# Designing a minibinder for the PTS transporter subunit EIIB from Reinekea

Target sequence: MPEGGVAAEPADSVQPTAASPEHQQRASALLQELGGKDNVIGVLACATSRLRIELRQETQLDDTVLKTLGVTHVMKISDQVVHLLMGEQAADTEQALQSLLA

Starting binder: VAAFRNLSAADLERLLDRFADQLEAAASTREALRIFRRYSAVFRRYDPETFAGFTGEFEYLLRRIRD

Predicted complex (target, then binder):
Amino acid sequence: MPEGGVAAEPADSVQPTAASPEHQQRASALLQELGGKDNVIGVLACATSRLRIELRQETQLDDTVLKTLGVTHVMKISDQVVHLLMGEQAADTEQALQSLLA
Amino acid sequence: VAAFRNLSAADLERLLDRFADQLEAAASTREALRIFRRYSAVFRRYDPETFAGFTGEFEYLLRRIRD
């Protein structure tokens, strides 16, 4: 009797990632533009199109860099709250940012 | 005096969210334009960047309706 049942199923690991490598790279660059993880209090995708960012302190945002990251508009709600218009990328970008901020 | 009240960040966010919600529920370009005109009367009182963001979100959501 060799080893009995060989039904060794691989454990169902959680989804490989909440974000693809491309989303992680974009999120990392975006985090740098926002002043790094020490400056970002929170991120939340809202509506189907915007990423809400809460900052410890206001930072200079380079529109040209942000556009390369998929941000078409920046709305300064207050000194510490900005909304980034990102369209369909908002949810995946939030997920990647949350992973980096963890 | 035409002083607008300082809306809190939360109030401004609520207005933006209501606009997006109504626009996403719109069944046609005509309905979307009606919604846009209603909210434009409010948002044009804000700074140019906020108004540009509001119009940009309208254009994004409108493309999804039209494809």
């Amino acid at each position: 009797m060799p080893e009995g049942g060989v039904a060794a199923e691989p454990a169902d690991s959680v989804q490989p990632t909440a974000a693809s490598p491309e989303h992680q790279q974009r999120a990392s660059a975006l985090l740098q533009e926002l002043g790094g993880k020490d400056n970002v209090i929170g991120v939340l995708a809202c509506a189907t199109s915007r990423l809400r960012i809460e900052l410890r302190q206001e930072t200079q945002l380079d529109d040209t860099v942000l556009k390369t990251l998929g941000v078409t508009h920046v709305m300064k709600i207050s000194d510490q709250v900005v909304h980034l218009l990102m369209g369909e990328q908002a949810a995946d970008t939030e997920q990647a940012l949350q992973s980096l901020l963890a | 005096v035409a002083a607008f009240r300082n809306l809190s960040a939360a109030d401004l966010e609520r207005l933006l969210d209501r606009f997006a919600d109504q626009l996403e529920a719109a069944a046609s370009t005509r309905e979307a334009l009606r919604i846009f005109r209603r909210y434009s009367a409010v948002f044009r009182r804000y700074d140019p960047e906020t108004f540009a963001g509001f119009t940009g979100e309208f254009e994004y959501l409108l493309r999804r309706i039209r494809d």

All structures and binding effects described here are computed predictions, not experimental measurements.

## Mutant 1

What do binder substitutions Ala9 to Leu and Tyr60 to Asn do? Ala9 grazes target Ile77 and Ser78; Tyr60 rests against target Ser49 and Gly87 and hydrogen-bonds to the Glu88 backbone.

Result: Predicted binding is weaker, so the starting design remains the template, the best so far. Leu9 packs more closely, but Asn60, probably too short, loses the hydrogen bond and most packing.

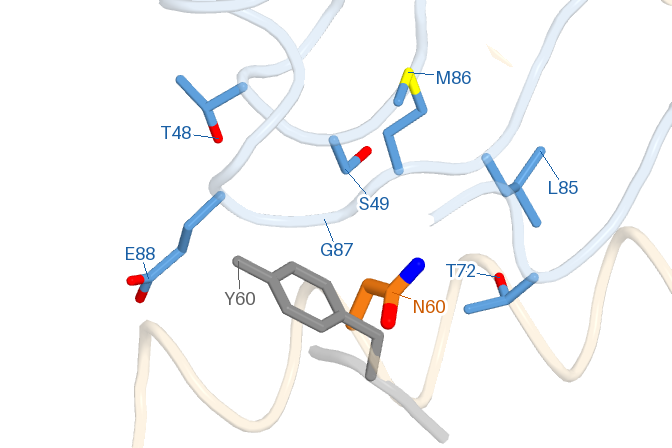
Tyr60 to Asn near target Ser49, Gly87 and Glu88, with the old side chain gray, the new orange and target residues blue. These views use one predicted model apiece and draw its polar contacts as dashes; the description keeps to bonds found in a majority of the models.

## Mutant 2

How does the binder fare with Thr29 to Arg, Glu49 to Asn, Thr50 to Val and Leu61 to Lys? Thr29 has no steady contact, Glu49 and Thr50 skim target Met75 and Lys76, and Leu61 brushes target Thr48.

Result: Computed binding goes up, and this becomes the template. Asn49 and Val50 still only skim the target, and neither Arg29 nor Lys61 engages it, leaving the gain unexplained.

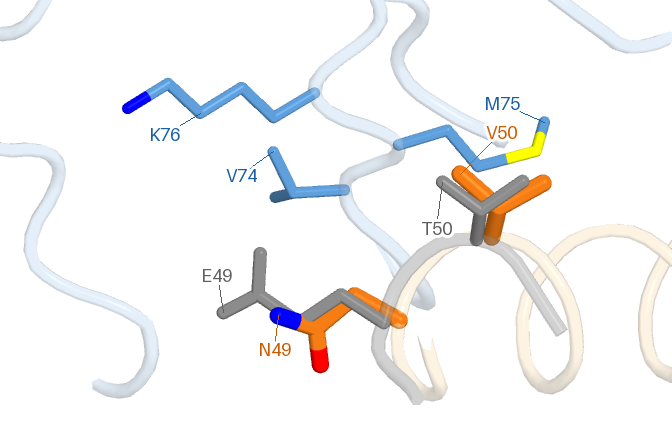
Glu49 to Asn and Thr50 to Val beside target Val74, Met75 and Lys76.

## Mutant 3

What follows from binder Ala20 to Phe and Gly53 to Leu? Ala20 lies against target Ala47; Gly53 grazes target His73, Met75 and Leu85.

Result: The mutant ranks far lower, with no reliable bound structure. One or both larger side chains may crowd the interface.

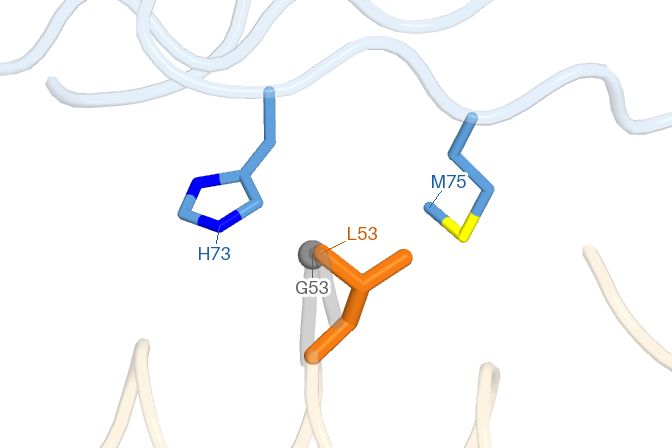
Gly53 to Leu near target His73 and Met75.

## Mutant 4

What about binder Val1 to Pro, Ala9 to Pro, Tyr46 to Ala and Tyr60 to Met? Only Ala9 and Tyr60 make steady contacts, with target Ile77 and Ser49/Gly87/Glu88 respectively.

Result: This is expected to be a stronger binder and becomes the template. Pro9 meets target Ser78, Met60 covers target Thr72, Leu85 and Gly87, and binder Val50 settles against target Met75. Added nonpolar packing may help, though no substitution is isolated.

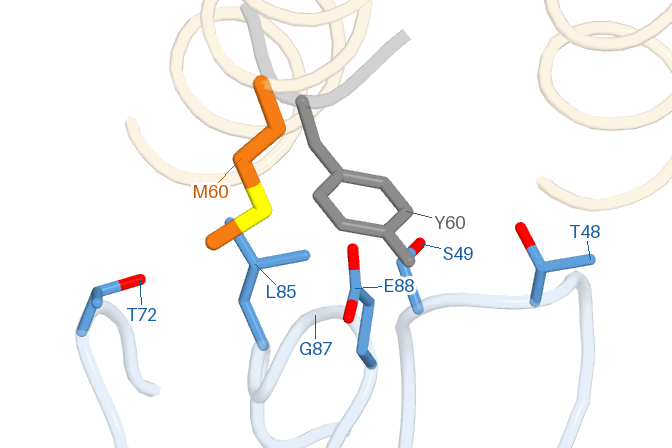
Tyr60 to Met among target Thr72, Leu85 and Gly87.

## Mutant 5

How do binder Glu13 to Gln and Gly56 to Gln compare? Glu13 salt-bridges target Arg52, hydrogen-bonds to His83 and packs against Ile77. Gly56 brushes target His73 and Leu85.

Result: Computed binding goes down sharply. Gln13 keeps only packing against target Arg52, Gln56 meets target Leu85, and binder Leu16 and Val50 leave target Met75. Losing the acid's charge is a likely cause.

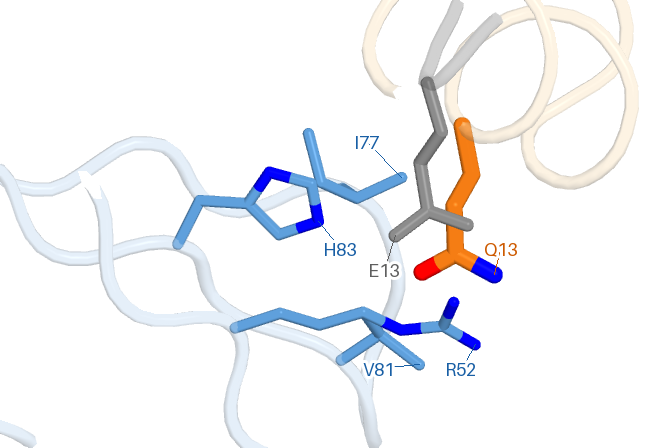
Glu13 to Gln beside target Arg52, Ile77 and His83.

## Mutant 6

What happens with binder Phe19 to Trp and Arg66 to Pro? Neither original residue steadily touches the target.

Result: Predicted binding is about the same, and the template stays. Both replacements also remain outside the interface.

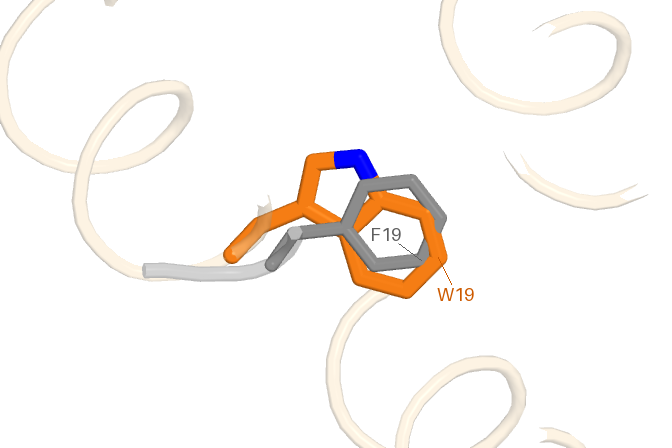
Phe19 to Trp, with no target residue close enough to draw.

## Mutant 7

What do binder Leu12 to Met, Leu16 to Asp, Phe54 to Trp and Gly56 to Ala do? Leu12 contacts target Ile77. Leu16 covers target Met75, its backbone hydrogen-bonding to target Arg50. Phe54 and Gly56 make only glancing contacts.

Result: The combination is predicted to impair binding. Asp16 salt-bridges target Arg50 but leaves Met75, and binder Glu13 loses its bond to target His83. A charge probably suits this nonpolar patch poorly.

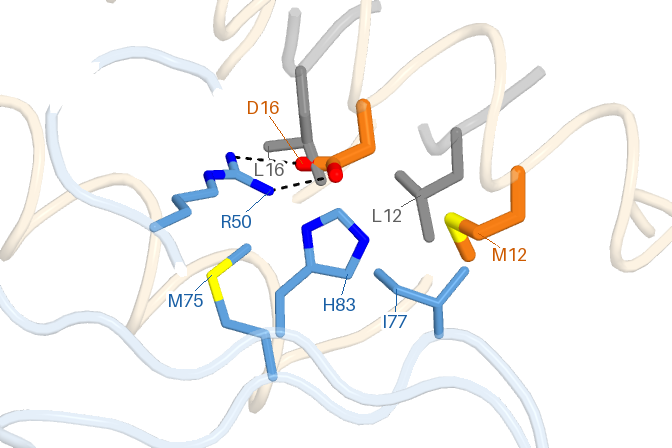
Leu16 to Asp and Leu12 to Met near target Arg50, Met75 and Ile77.

## Mutant 8

What comes of binder Glu13 to Leu, Leu16 to Thr, Ala52 to Lys and Glu57 to Leu? Glu13 pairs with target Arg52, Leu16 covers target Met75, and Ala52 grazes target His73. Glu57 salt-bridges target Arg50 and hydrogen-bonds to Ser49.

Result: Predicted binding is much weaker. Both new leucines pack against the target, but neither can form salt bridges or side-chain hydrogen bonds, which may leave its arginines short of partners.

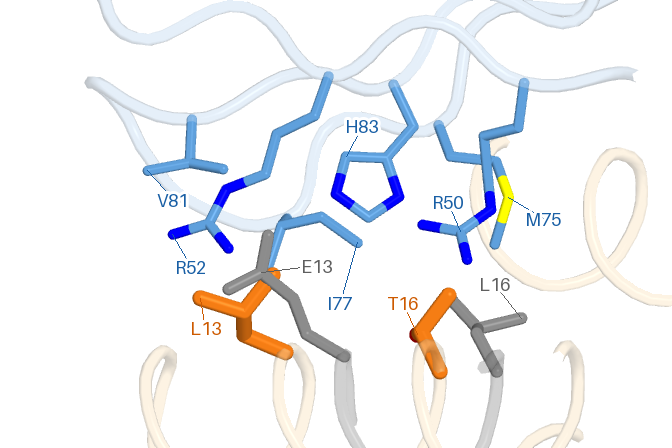
Glu13 to Leu and Leu16 to Thr near target Arg50, Arg52 and Met75.

## Mutant 9

How does the binder respond to Leu12 to Ile, Leu16 to Val, Glu24 to Asp and Ala52 to Leu? The leucines cover target Ile77 and Met75; Glu24 and Ala52 brush target Thr48 and His73.

Result: It ranks lower. Asp24 hydrogen-bonds to target Thr48, but Ile12 loosens against target Ile77 and Val16 loses the backbone bond to target Arg50. Beta-branched side chains may fit this helix less well.

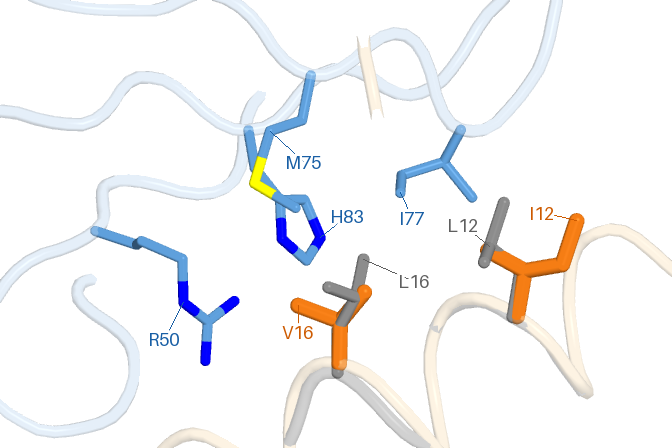
Leu16 to Val and Leu12 to Ile near target Met75 and Ile77, with the old binder overlaid on the new pose.

## Mutant 10

What about binder Val50 to Thr and Met60 to Phe? Val50 sits against target Met75, and Met60 against target Thr72, Leu85 and Gly87.

Result: Computed binding goes down. Polar Thr50 only grazes target Met75, and the stiffer Phe60 misses target Thr72. Either loss could be responsible.

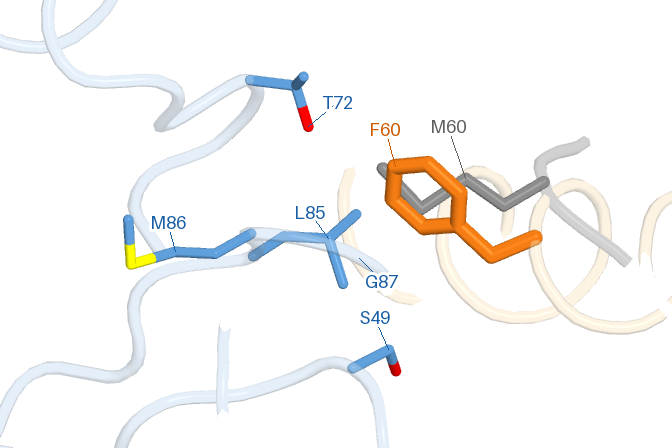
Met60 to Phe near target Thr72, Leu85 and Gly87.

## Mutant 11

What follows from binder Glu13 to Lys, Ala20 to Leu, Glu24 to Ser and Arg64 to Tyr? Glu13 pairs with target Arg52, Ala20 meets target Ala47, Glu24 skims target Thr48, and Arg64 has no steady partner.

Result: The mutant ranks far lower, and its placement is uncertain. Lys13 could repel target Arg52, and Leu20 could crowd target Ala47.

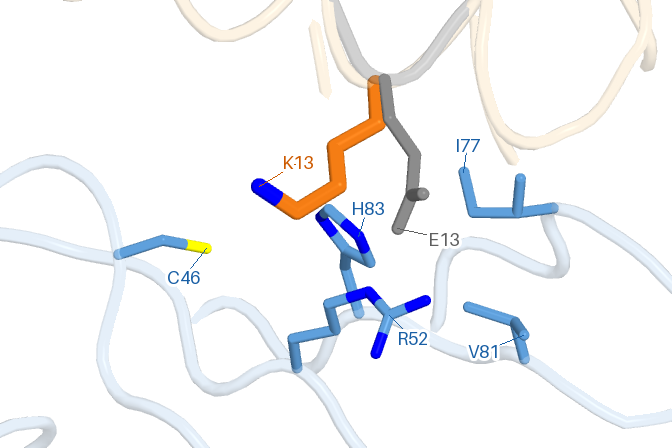
Glu13 to Lys near target Arg52 and His83, overlaid on the template's pose.

## Mutant 12

How do binder Pro9 to Phe, Asn49 to Val, Phe54 to Lys and Met60 to Tyr fare? Pro9 contacts target Ser78, Asn49 and Phe54 graze target Met75, and Met60 covers target Leu85.

Result: A much weaker binder is expected, with no dependable pose. Tyr60 was accommodated earlier, so suspicion falls elsewhere, perhaps on Lys54 disturbing the binder's nonpolar packing.

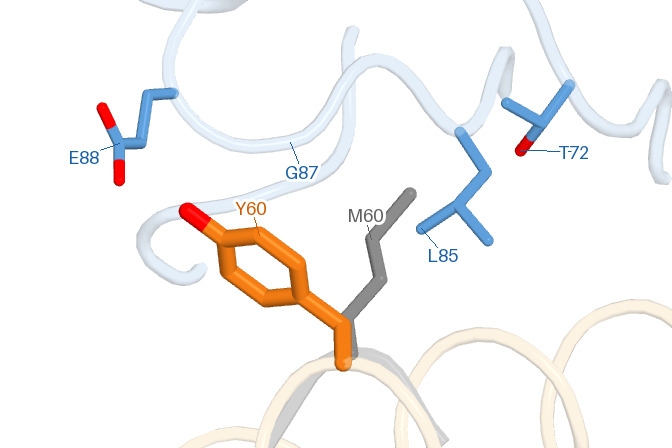
Met60 to Tyr near target Thr72, Leu85 and Gly87, overlaid on the template's pose.

## Mutant 13

What do binder Glu13 to Asp, Val50 to Ile, Phe54 to Leu and Glu57 to Asp do? The glutamates pair with target Arg52 and Arg50; Val50 and, faintly, Phe54 touch target Met75.

Result: Predicted binding drops steeply. Both aspartates keep their salt bridges but lose packing against target Ile77 and Leu85, and binder Asp17 loses target Arg50. Side-chain length may matter alongside charge.

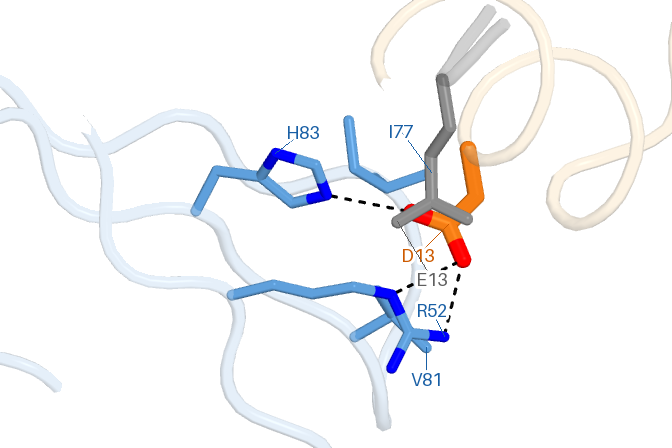
Glu13 to Asp beside target Arg52, Ile77 and His83.

## Mutant 14

What happens with binder Val50 to Ile and Glu57 to Leu? Val50 covers target Met75; Glu57 bonds to target Ser49 and Arg50 and packs against Leu85.

Result: Computed binding is essentially unchanged, and the template stays. Both replacements keep the packing, and new hydrogen bonds from binder Asn49 to the target's His73–Lys76 stretch may offset the lost polar contacts. This suggests Leu57 alone does not explain mutant 8.

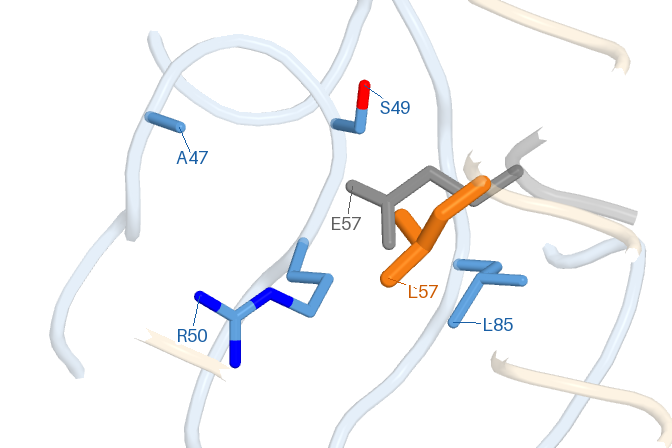
Glu57 to Leu near target Ser49, Arg50 and Leu85.

## Mutant 15

What comes of binder Leu62 to Ala and Ile65 to Leu? Both lie near the C-terminus, without steady target contacts.

Result: The pair is predicted to improve binding, giving a new template. Neither replacement engages the target, so any benefit is presumably indirect.

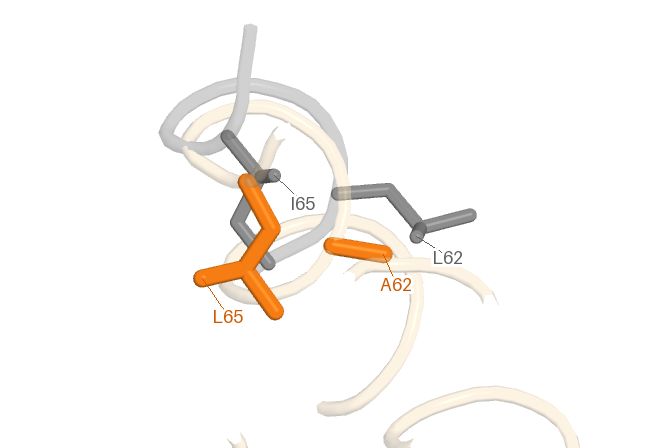
Leu62 to Ala and Ile65 to Leu, with no target residue close enough to draw.

## Mutant 16

What about binder Phe4 to Tyr, Leu16 to Ser, Asp17 to Glu and Glu57 to Lys? Phe4 has no steady contact, Leu16 covers target Met75, and both acids salt-bridge target Arg50.

Result: Predicted binding is far weaker, and no trustworthy pose emerges. Lys57 may repel target Arg50, while Ser16 offers little nonpolar surface.

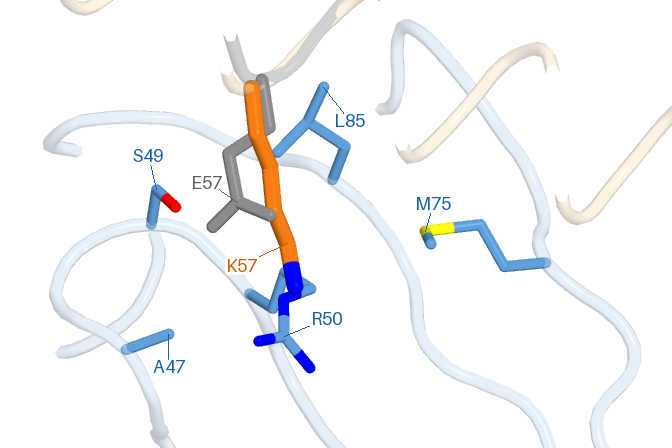
Glu57 to Lys near target Ser49, Arg50 and Leu85, overlaid on the template's pose.

## Mutant 17

How do binder Glu31 to Arg and Arg64 to Lys compare? Glu31 has no steady contact; Arg64 now salt-bridges target Glu88.

Result: The mutant ranks about level, and the template stays. Arg31 remains outside the interface, and Lys64 preserves the salt bridge, suggesting either positive residue serves.

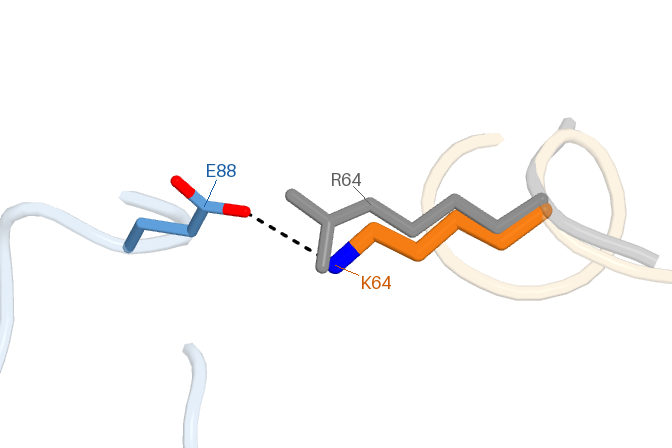
Arg64 to Lys beside target Glu88.

## What this target wants

Mutant 15, which also carries the substitutions of mutants 2 and 4, is the best design. It ranks far above the start, with a confidently predicted interface.

Final binder: PAAFRNLSPADLERLLDRFADQLEAAASRREALRIFRRYSAVFRRADPNVFAGFTGEFEMKARRLRD

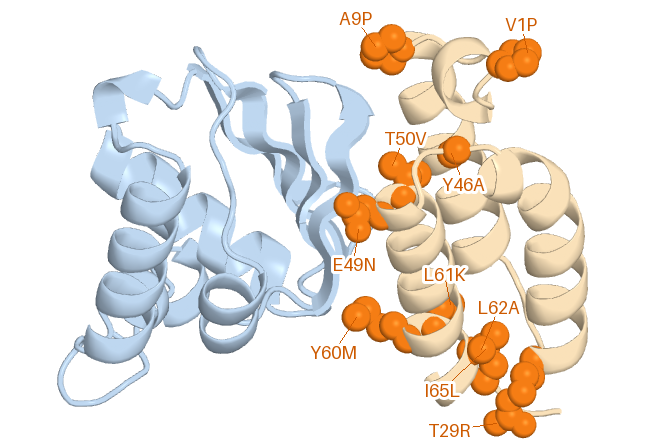
The final complex, with the target pale blue, the binder pale orange and side chains changed from the start as orange spheres.

The predictions favor acids facing the target's arginines: binder Glu13 for Arg52 and His83, and binder Asp17 and Glu57 for Arg50. Every mutant replacing Glu13 ranks far lower, whereas position 57 tolerates leucine alongside Ile50.

They also favor nonpolar cover: binder Leu12 on target Ile77, binder Leu16 and Val50 on target Met75, and flexible binder Met60 on target Leu85 and Gly87. Binder Pro9 meets target Ser78, and a positive residue at binder position 64 pairs with target Glu88.

The predictions disfavor positive charges facing the arginines, shortened glutamates, polar residues at binder position 16, and bulk at binder positions 20 and 53. Since every mutant combines substitutions, these individual preferences remain inferences.